The starting design was a helical minibinder of 88 residues, set against a HicA toxin from a Bacteroidota toxin-antitoxin system. All structures and outcomes here were computed: binding effects were predicted from modelled interfaces, and none was measured.

Target: MSTRHLRNISISQFESFLELALCQFKKNEKGHCQYTRADLNRPIVFQNHIDPIPEFIVKNLLRLFPYSKDDYFDILEGTKIVNRKSLKVFELINKKVSD

Starting binder: MDKEEYAQLTPAEKAEYLRLYERIFGQLDDDKFRLLQNAKFNPEEIESPGLSEARRRRLRRARREYERLERRFDRRLRRRLRRLRRQQ

Structure prediction before any mutation:
């Protein structure tokens, strides 16, 4: 597995992950973006002006999810798909590339 | 500091901003940092029906703690930026 690092994660890339992970934009208050997902116990909150997002912030935000660092990148690359099975149940599906 | 102010910082000033931000906020335990942020940016939770008084007090205290950290950050940032600009 190639090493994929959480350094230099742009706001745009992180928001792409949030969208693919089926998070919902909640609000922007005092320069802080908030997203939610029904199975997460706290909103995803980060400053919308610091780009790239500081590494310790990215790590903190990802710990809200039941996803590993590799899951984060696999979701962005489309090799894993987040599927909502019910109101609070989100499934992570491996996408088959070949036979 | 707002988005426009941050964008106008030089690369050296942005580096100082990020170092200070990590020094003040990055040392917090992850669960505590999330609690403080939530208390600050979701004040409607404090007014939620069914919330115990003890929990309301904890959330208000968490919000005040976050605001104290913000003020410390702002104060120290201004000093660092003035110092950096004088070294030109």
């Amino acid at each position: 597995m190639s090493t994929r690092h959480l350094r230099n994660i742009s706001i745009s890339q992180f928001e792409s992950f949030l969208e693919l992970a089926l998070c919902q934009f909640k609000k922007n208050e005092k320069g802080h973006c908030q997203y939610t997902r029904a199975d997460l116990n706290r909103p995803i909150v980060f400053q919308n002006h610091i780009d790239p997002i500081p590494e310790f912030i990215v790590k903190n935000l990802l710990r809200l999810f039941p996803y590993s660092k590799d899951d984060y990148f696999d979701i962005l690359e489309g090799t894993k798909i987040v599927n909502r099975k019910s109101l609070k149940v989100f499934e992570l599906i491996n996408k088959k590339v070949s036979d | 500091m707002d988005k426009e102010e941050y964008a106008q910082l030089t690369p050296a000033e942005k580096a100082e901003y990020l170092r200070l931000y990590e020094r003040i906020f990055g040392q917090l335990d992850d669960d505590k940092f999330r609690l403080l942020q939530n208390a600050k940016f979701n004040p409607e939770e404090i007014e939620s029906p069914g919330l115990s008084e003890a929990r309301r007090r904890r959330l208000r205290r968490a919000r005040r703690e976050y605001e104290r950290l913000e003020r410390r950050f702002d104060r120290r940032l201004r000093r660092r930026l003035r110092r950096l600009r004088r070294q030109q």

The binder's first two helices lay against the target's H49 and I50 loop and the nearby F56 and I57. Its third helix ran past the target's N60, R63, R42 and V45, ending with binder F41 against target H32. Just beyond, binder E44 formed salt bridges with target K26 and K27. Each mutant was made from, and compared with, the best design up to that point, called the reference.

## Mutant 1: Y6L and Y17W

Both edits replaced binder tyrosines facing the same target loop. Y6, in helix 1, had packed against H49 and I50, while Y17, in helix 2, had hydrogen-bonded to H49 and rested on I50.

The mutant was predicted to bind worse, and the model could not place it with confidence. Leucine removed an aromatic ring, and tryptophan traded a hydroxyl for extra bulk. Either could have spoiled the fit around the loop.

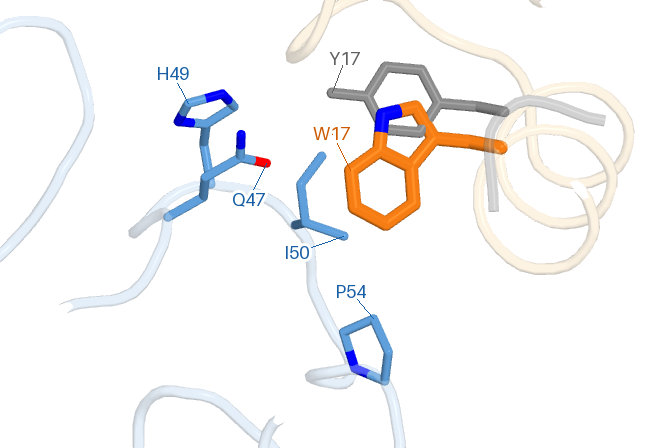
Y17W beside target Q47, H49, I50 and P54, with the old side chain in gray, the new one in orange and the target's residues in blue. Each close-up shows one of several predicted models, with close polar atoms joined by dashes; the description keeps to bonds found in a majority of the models.

## Mutant 2: Y21M

Binder Y21, in helix 2, had hydrogen-bonded to target Q47 and packed against Q47, F56 and I57.

With methionine there, predicted affinity increased, and this mutant became the reference. M21 lay against target I50, P54 and F56, all nonpolar. That patch probably suited a wholly hydrophobic side chain better than one tipped with a hydroxyl, even at the price of the hydrogen bond.

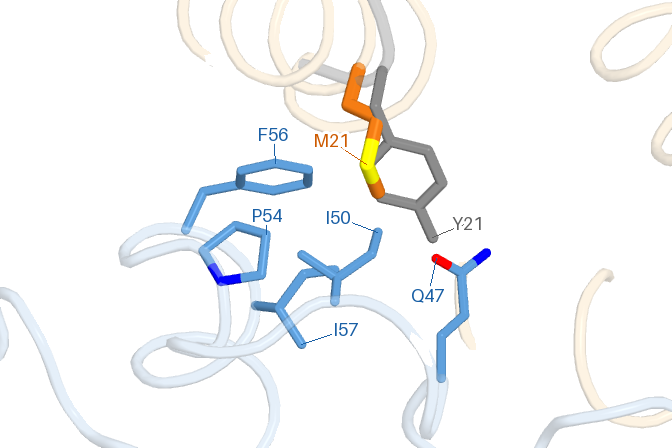
Y21M among target Q47, I50, P54, F56 and I57.

## Mutant 3: Y17S and F41Y

These edits fell at opposite ends of the interface. Binder Y17 had engaged target H49 and I50. Binder F41, in helix 3, had rested its ring on target H32 and made backbone hydrogen bonds to target K27 and Q34.

The pair came out far behind in the prediction, and no reliable pose emerged. Serine was probably too short to do the work of Y17, and the hydroxyl added at position 41 may have been hard to accommodate. The effects could not be separated.

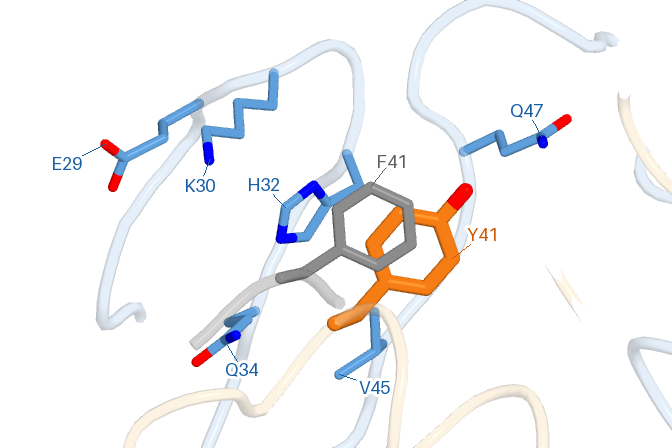
F41Y with target K30, H32, Q34, V45 and Q47 nearby.

## Mutant 4: Q37V

Binder Q37, in helix 3, had packed against V45 on a target strand.

This single edit was predicted to diminish binding sharply, and the binder's position became uncertain, so contacts offered no explanation. Valine is shorter than glutamine and branches close to the backbone, and it may have fitted poorly among the neighbours it had in this reference.

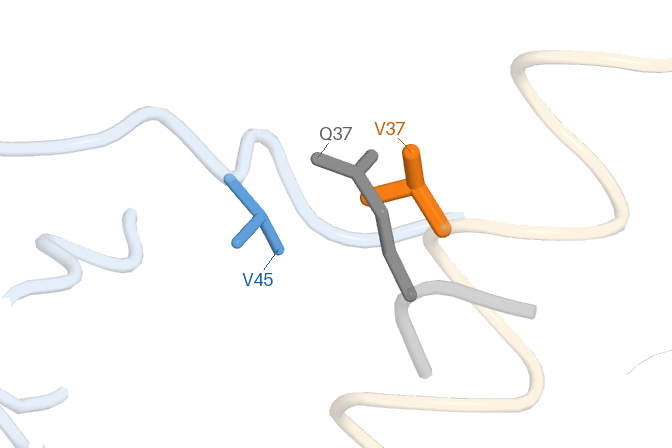
Q37V next to target V45.

## Mutant 5: Y17L

This edit changed binder Y17 alone, the residue that had hydrogen-bonded to target H49 and packed on I50.

The mutant was less likely to bind, by the model. L17 only grazed I50 and had no way to keep the hydrogen bond. Helix 3 contacts also shifted: binder D31 gained a salt bridge with target R63, while binder Q37 left target V45. Tyrosine's combination of reach, ring and hydroxyl seemed to matter here, which also fitted the results for the mutants carrying tryptophan and serine.

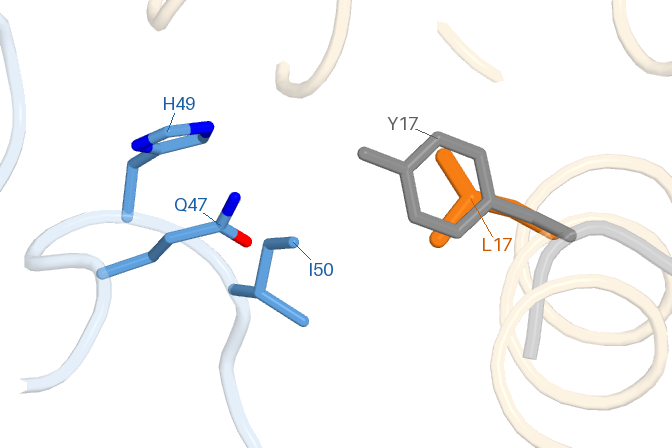
Y17L near target Q47, H49 and I50.

## Mutant 6: R34D and Q37V

Both edits lay in helix 3. Binder R34 had packed against target R42 and L64 and hydrogen-bonded to the backbone of N60, but its positive charge sat close to that of target R63. Binder Q37 had touched target V45.

Together they were predicted to boost binding, and both were carried into a new reference. D34 formed salt bridges with target R42 and R63, and V37 packed against target R42 and V45. Reversing the charge probably turned repulsion into attraction.

Q37V alone had been strongly unfavorable in the prediction, so its effect evidently depended on position 34. R34D was never tested alone, which left open whether valine helped here or was merely tolerated.

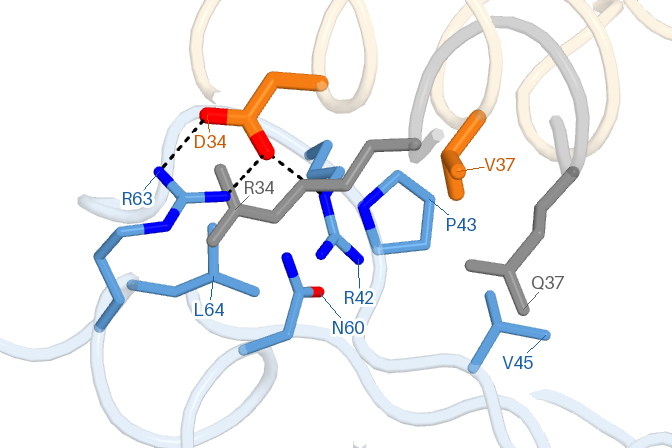
R34D and Q37V facing target R42, V45, N60, R63 and L64.

## Mutant 7: F41L

In the current reference, binder F41 packed against target H32, Q34 and V45, and its backbone hydrogen-bonded to target K26.

Predicted affinity decreased steeply, and the model found no dependable placement for the binder. Leucine kept the hydrophobic character but lost the flat ring, suggesting that this strand surface needed the shape of phenylalanine in particular.

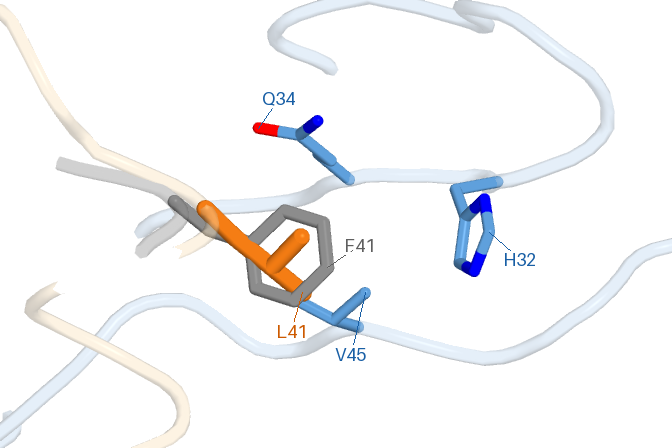
F41L by target H32, Q34 and V45, with the mutant laid onto the earlier design's pose.

## Mutant 8: D30N and F41L

Binder D30, in helix 3, had packed against target R63 and formed a salt bridge with it. Its change to neutral asparagine was combined with leucine in place of F41, the ring on target H32, Q34 and V45.

This mutant was predicted to bind much worse, again without a trustworthy pose. F41L had done as much by itself, so the result revealed little about the charge at position 30.

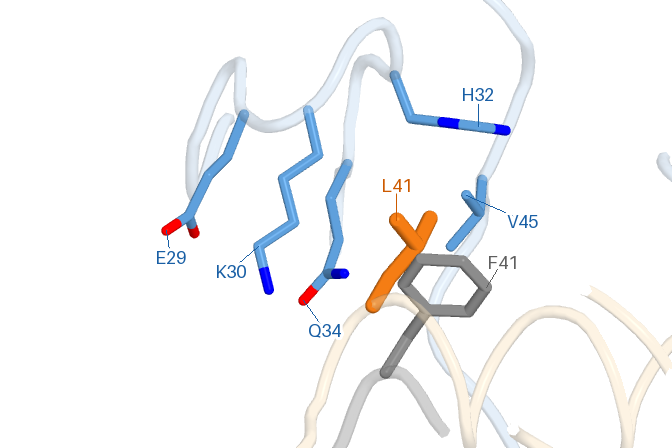
F41L near target E29, K30, H32, Q34 and V45.

## Mutant 9: I46L and L77A

Binder I46, in helix 4, and L77, in helix 5, had made no lasting contact with the target.

The mutant came out ahead in the prediction and became the reference. Neither new residue engaged the target steadily, and binder Y17 and M21 lost recently acquired contacts with target Q47 and I57, respectively. The contacts therefore did not explain the gain. A change in the binder's own helix packing was possible, but neither edit could be credited individually.

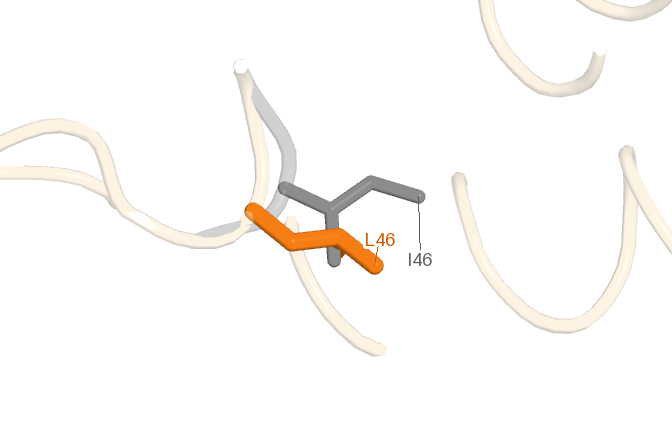
I46L, with no target residue close enough to be drawn.

## Mutant 10: M21F

Binder M21 had been resting against target I50 and F56.

Phenylalanine left predicted affinity about the same, and the reference was kept. The ring reached more of the target, adding Q47, P54 and I57, while binder L18 lost its contact with P54. The patch apparently accepted either sizeable nonpolar side chain, and broader contact did not by itself improve the prediction.

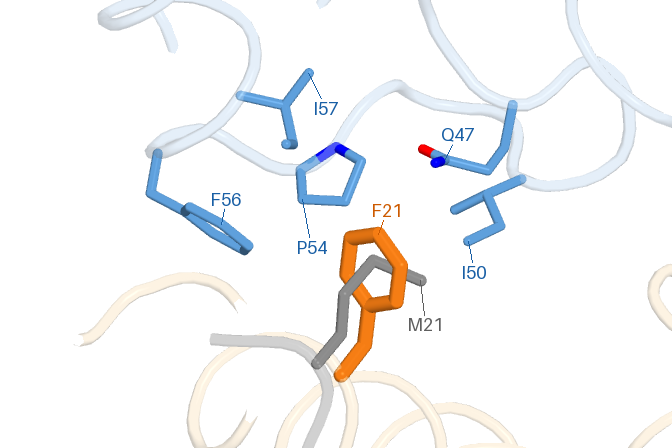
M21F among target Q47, I50, P54, F56 and I57.

## Mutant 11: L18F and M21V

These neighbours in helix 2 shared the hydrophobic patch. Binder L18 had packed against target I50 and P54, and M21 against I50 and F56.

By the model, the mutant was far less likely to bind. F18 kept the partners of leucine, but V21 touched only F56, and the distant backbone hydrogen bond from binder F41 to target K26 disappeared. Valine may have been too short, or the ring at 18 may have nudged the binder out of position.

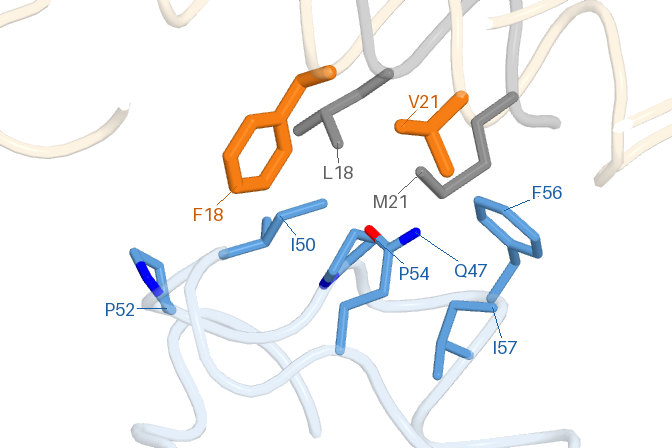
L18F and M21V beside target Q47, I50, P54, F56 and I57.

## Mutant 12: V37W

Binder V37 had sat against target R42 and V45, near the middle of the interface.

Tryptophan was predicted to diminish binding greatly. W37 hydrogen-bonded to the backbone of target V45 and packed on I57, but binder Y17 lost both H49 and I50, and L18 lost I50 too. The large ring probably displaced the binder, gaining local contacts at the expense of the grip on the loop.

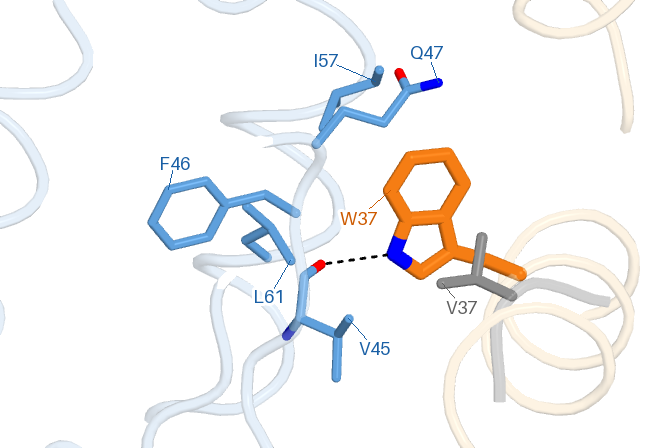
V37W near target V45, F46, Q47, I57 and L61, with the old binder laid onto the new pose.

## Mutant 13: M21F and D74H

Binder M21 had contacted target I50 and F56, whereas D74, in helix 5, had no stable partner on the target.

The mutant came out roughly level in the prediction, leaving the reference in place. F21 covered the same wider patch as before, and H74 made no persistent contact. The match with M21F alone suggested that D74H contributed little.

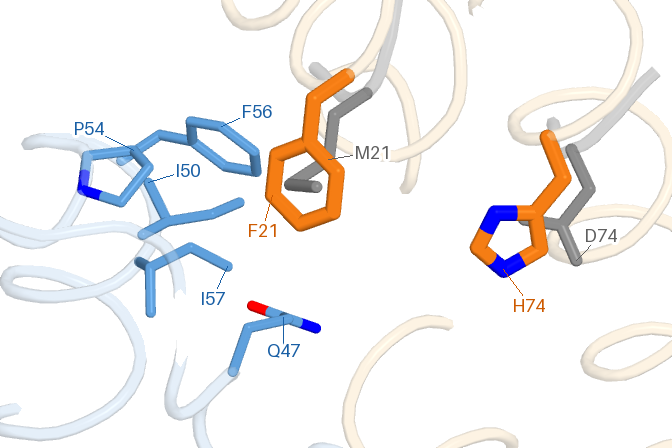
M21F and D74H, with target Q47, I50, P54, F56 and I57 drawn.

## Mutant 14: M21F and E44D

The change at binder M21, on target I50 and F56, was now paired with shortening E44. That helix 4 residue had formed a salt bridge with target K26.

Predicted binding was essentially unchanged, and neither edit was kept. F21 repeated its earlier packing, while D44 no longer held on to the target. The salt bridge seemed dispensable in this setting, perhaps because charge pairs at an interface's edge compete with water.

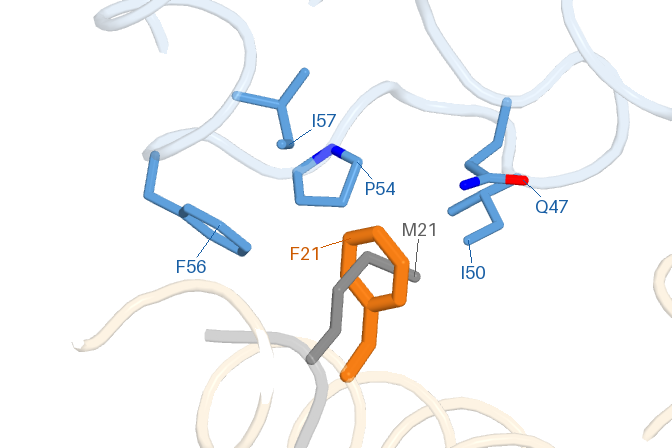
M21F against target Q47, I50, P54, F56 and I57.

## Mutant 15: E45V and D74H

Neither binder E45, in helix 4, nor D74, in helix 5, had touched the target consistently.

The model found this mutant about as likely to bind as the reference, which was retained. Neither new side chain found a steady partner, although binder N38 gained a hydrogen bond to the backbone of target N41. These acidic residues apparently mattered little to the interface.

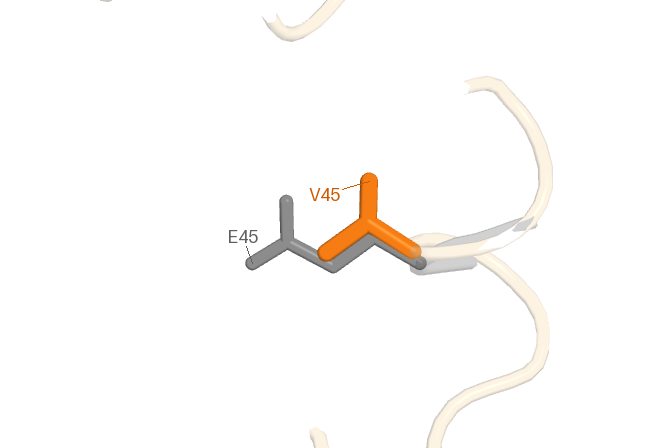
E45V, with no target residue within drawing range.

## Mutant 16: M21Y and D34F

One edit restored the original tyrosine in place of binder M21, on target I50 and F56. The other replaced binder D34, which had formed salt bridges with target R42 and R63.

Predicted affinity decreased by a wide margin. Y21 touched the same residues as F21 had, while F34 packed against target N60 and L64 with no salt bridges. Binder F33 and V37 also lost target R42. Removing the charge was a plausible cause, but tyrosine had already trailed methionine at 21, so both edits may have contributed.

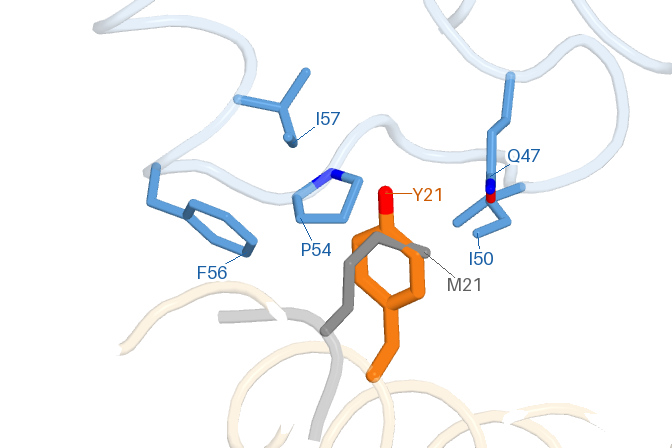
M21Y among target Q47, I50, P54, F56 and I57.

## The final design

The overall best was mutant 9, carrying Y21M, R34D, Q37V, I46L and L77A. It was predicted to bind far better than the start, with a confidently modelled interface.

Final binder: MDKEEYAQLTPAEKAEYLRLMERIFGQLDDDKFDLLVNAKFNPEELESPGLSEARRRRLRRARREYERLERRFDRRARRRLRRLRRQQ

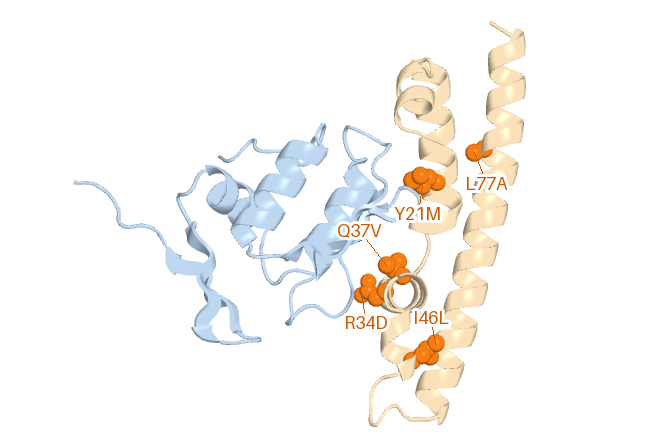
The whole final complex, with the target in pale blue, the binder in pale orange and the side chains that differ from the start as orange spheres.

## What this target wants

At the target's H49 and I50 loop, the predictions favored binder Y17, with its ring and hydroxyl. Binder Y6 and L18 packed alongside, though neither was changed alone. For the patch around target I50, P54 and F56, they favored a sizeable nonpolar residue at binder position 21, methionine and phenylalanine doing about equally well.

Along helix 3, they favored aspartate at 34, facing target R42 and R63, with D30 also pairing with R63. Compact valine at 37 was favored only together with D34. Phenylalanine was preferred at 41, against target H32, Q34 and V45. The edge salt bridge from binder E44 appeared optional, and the benefit of I46L with L77A remained unexplained.

The predictions argued against replacing binder Y17 or F41, putting a bulky ring at 37, or pairing V37 with arginine at 34. They also discouraged giving up the negative charge that faced the target's arginines, and valuing a new contact without checking what was lost elsewhere.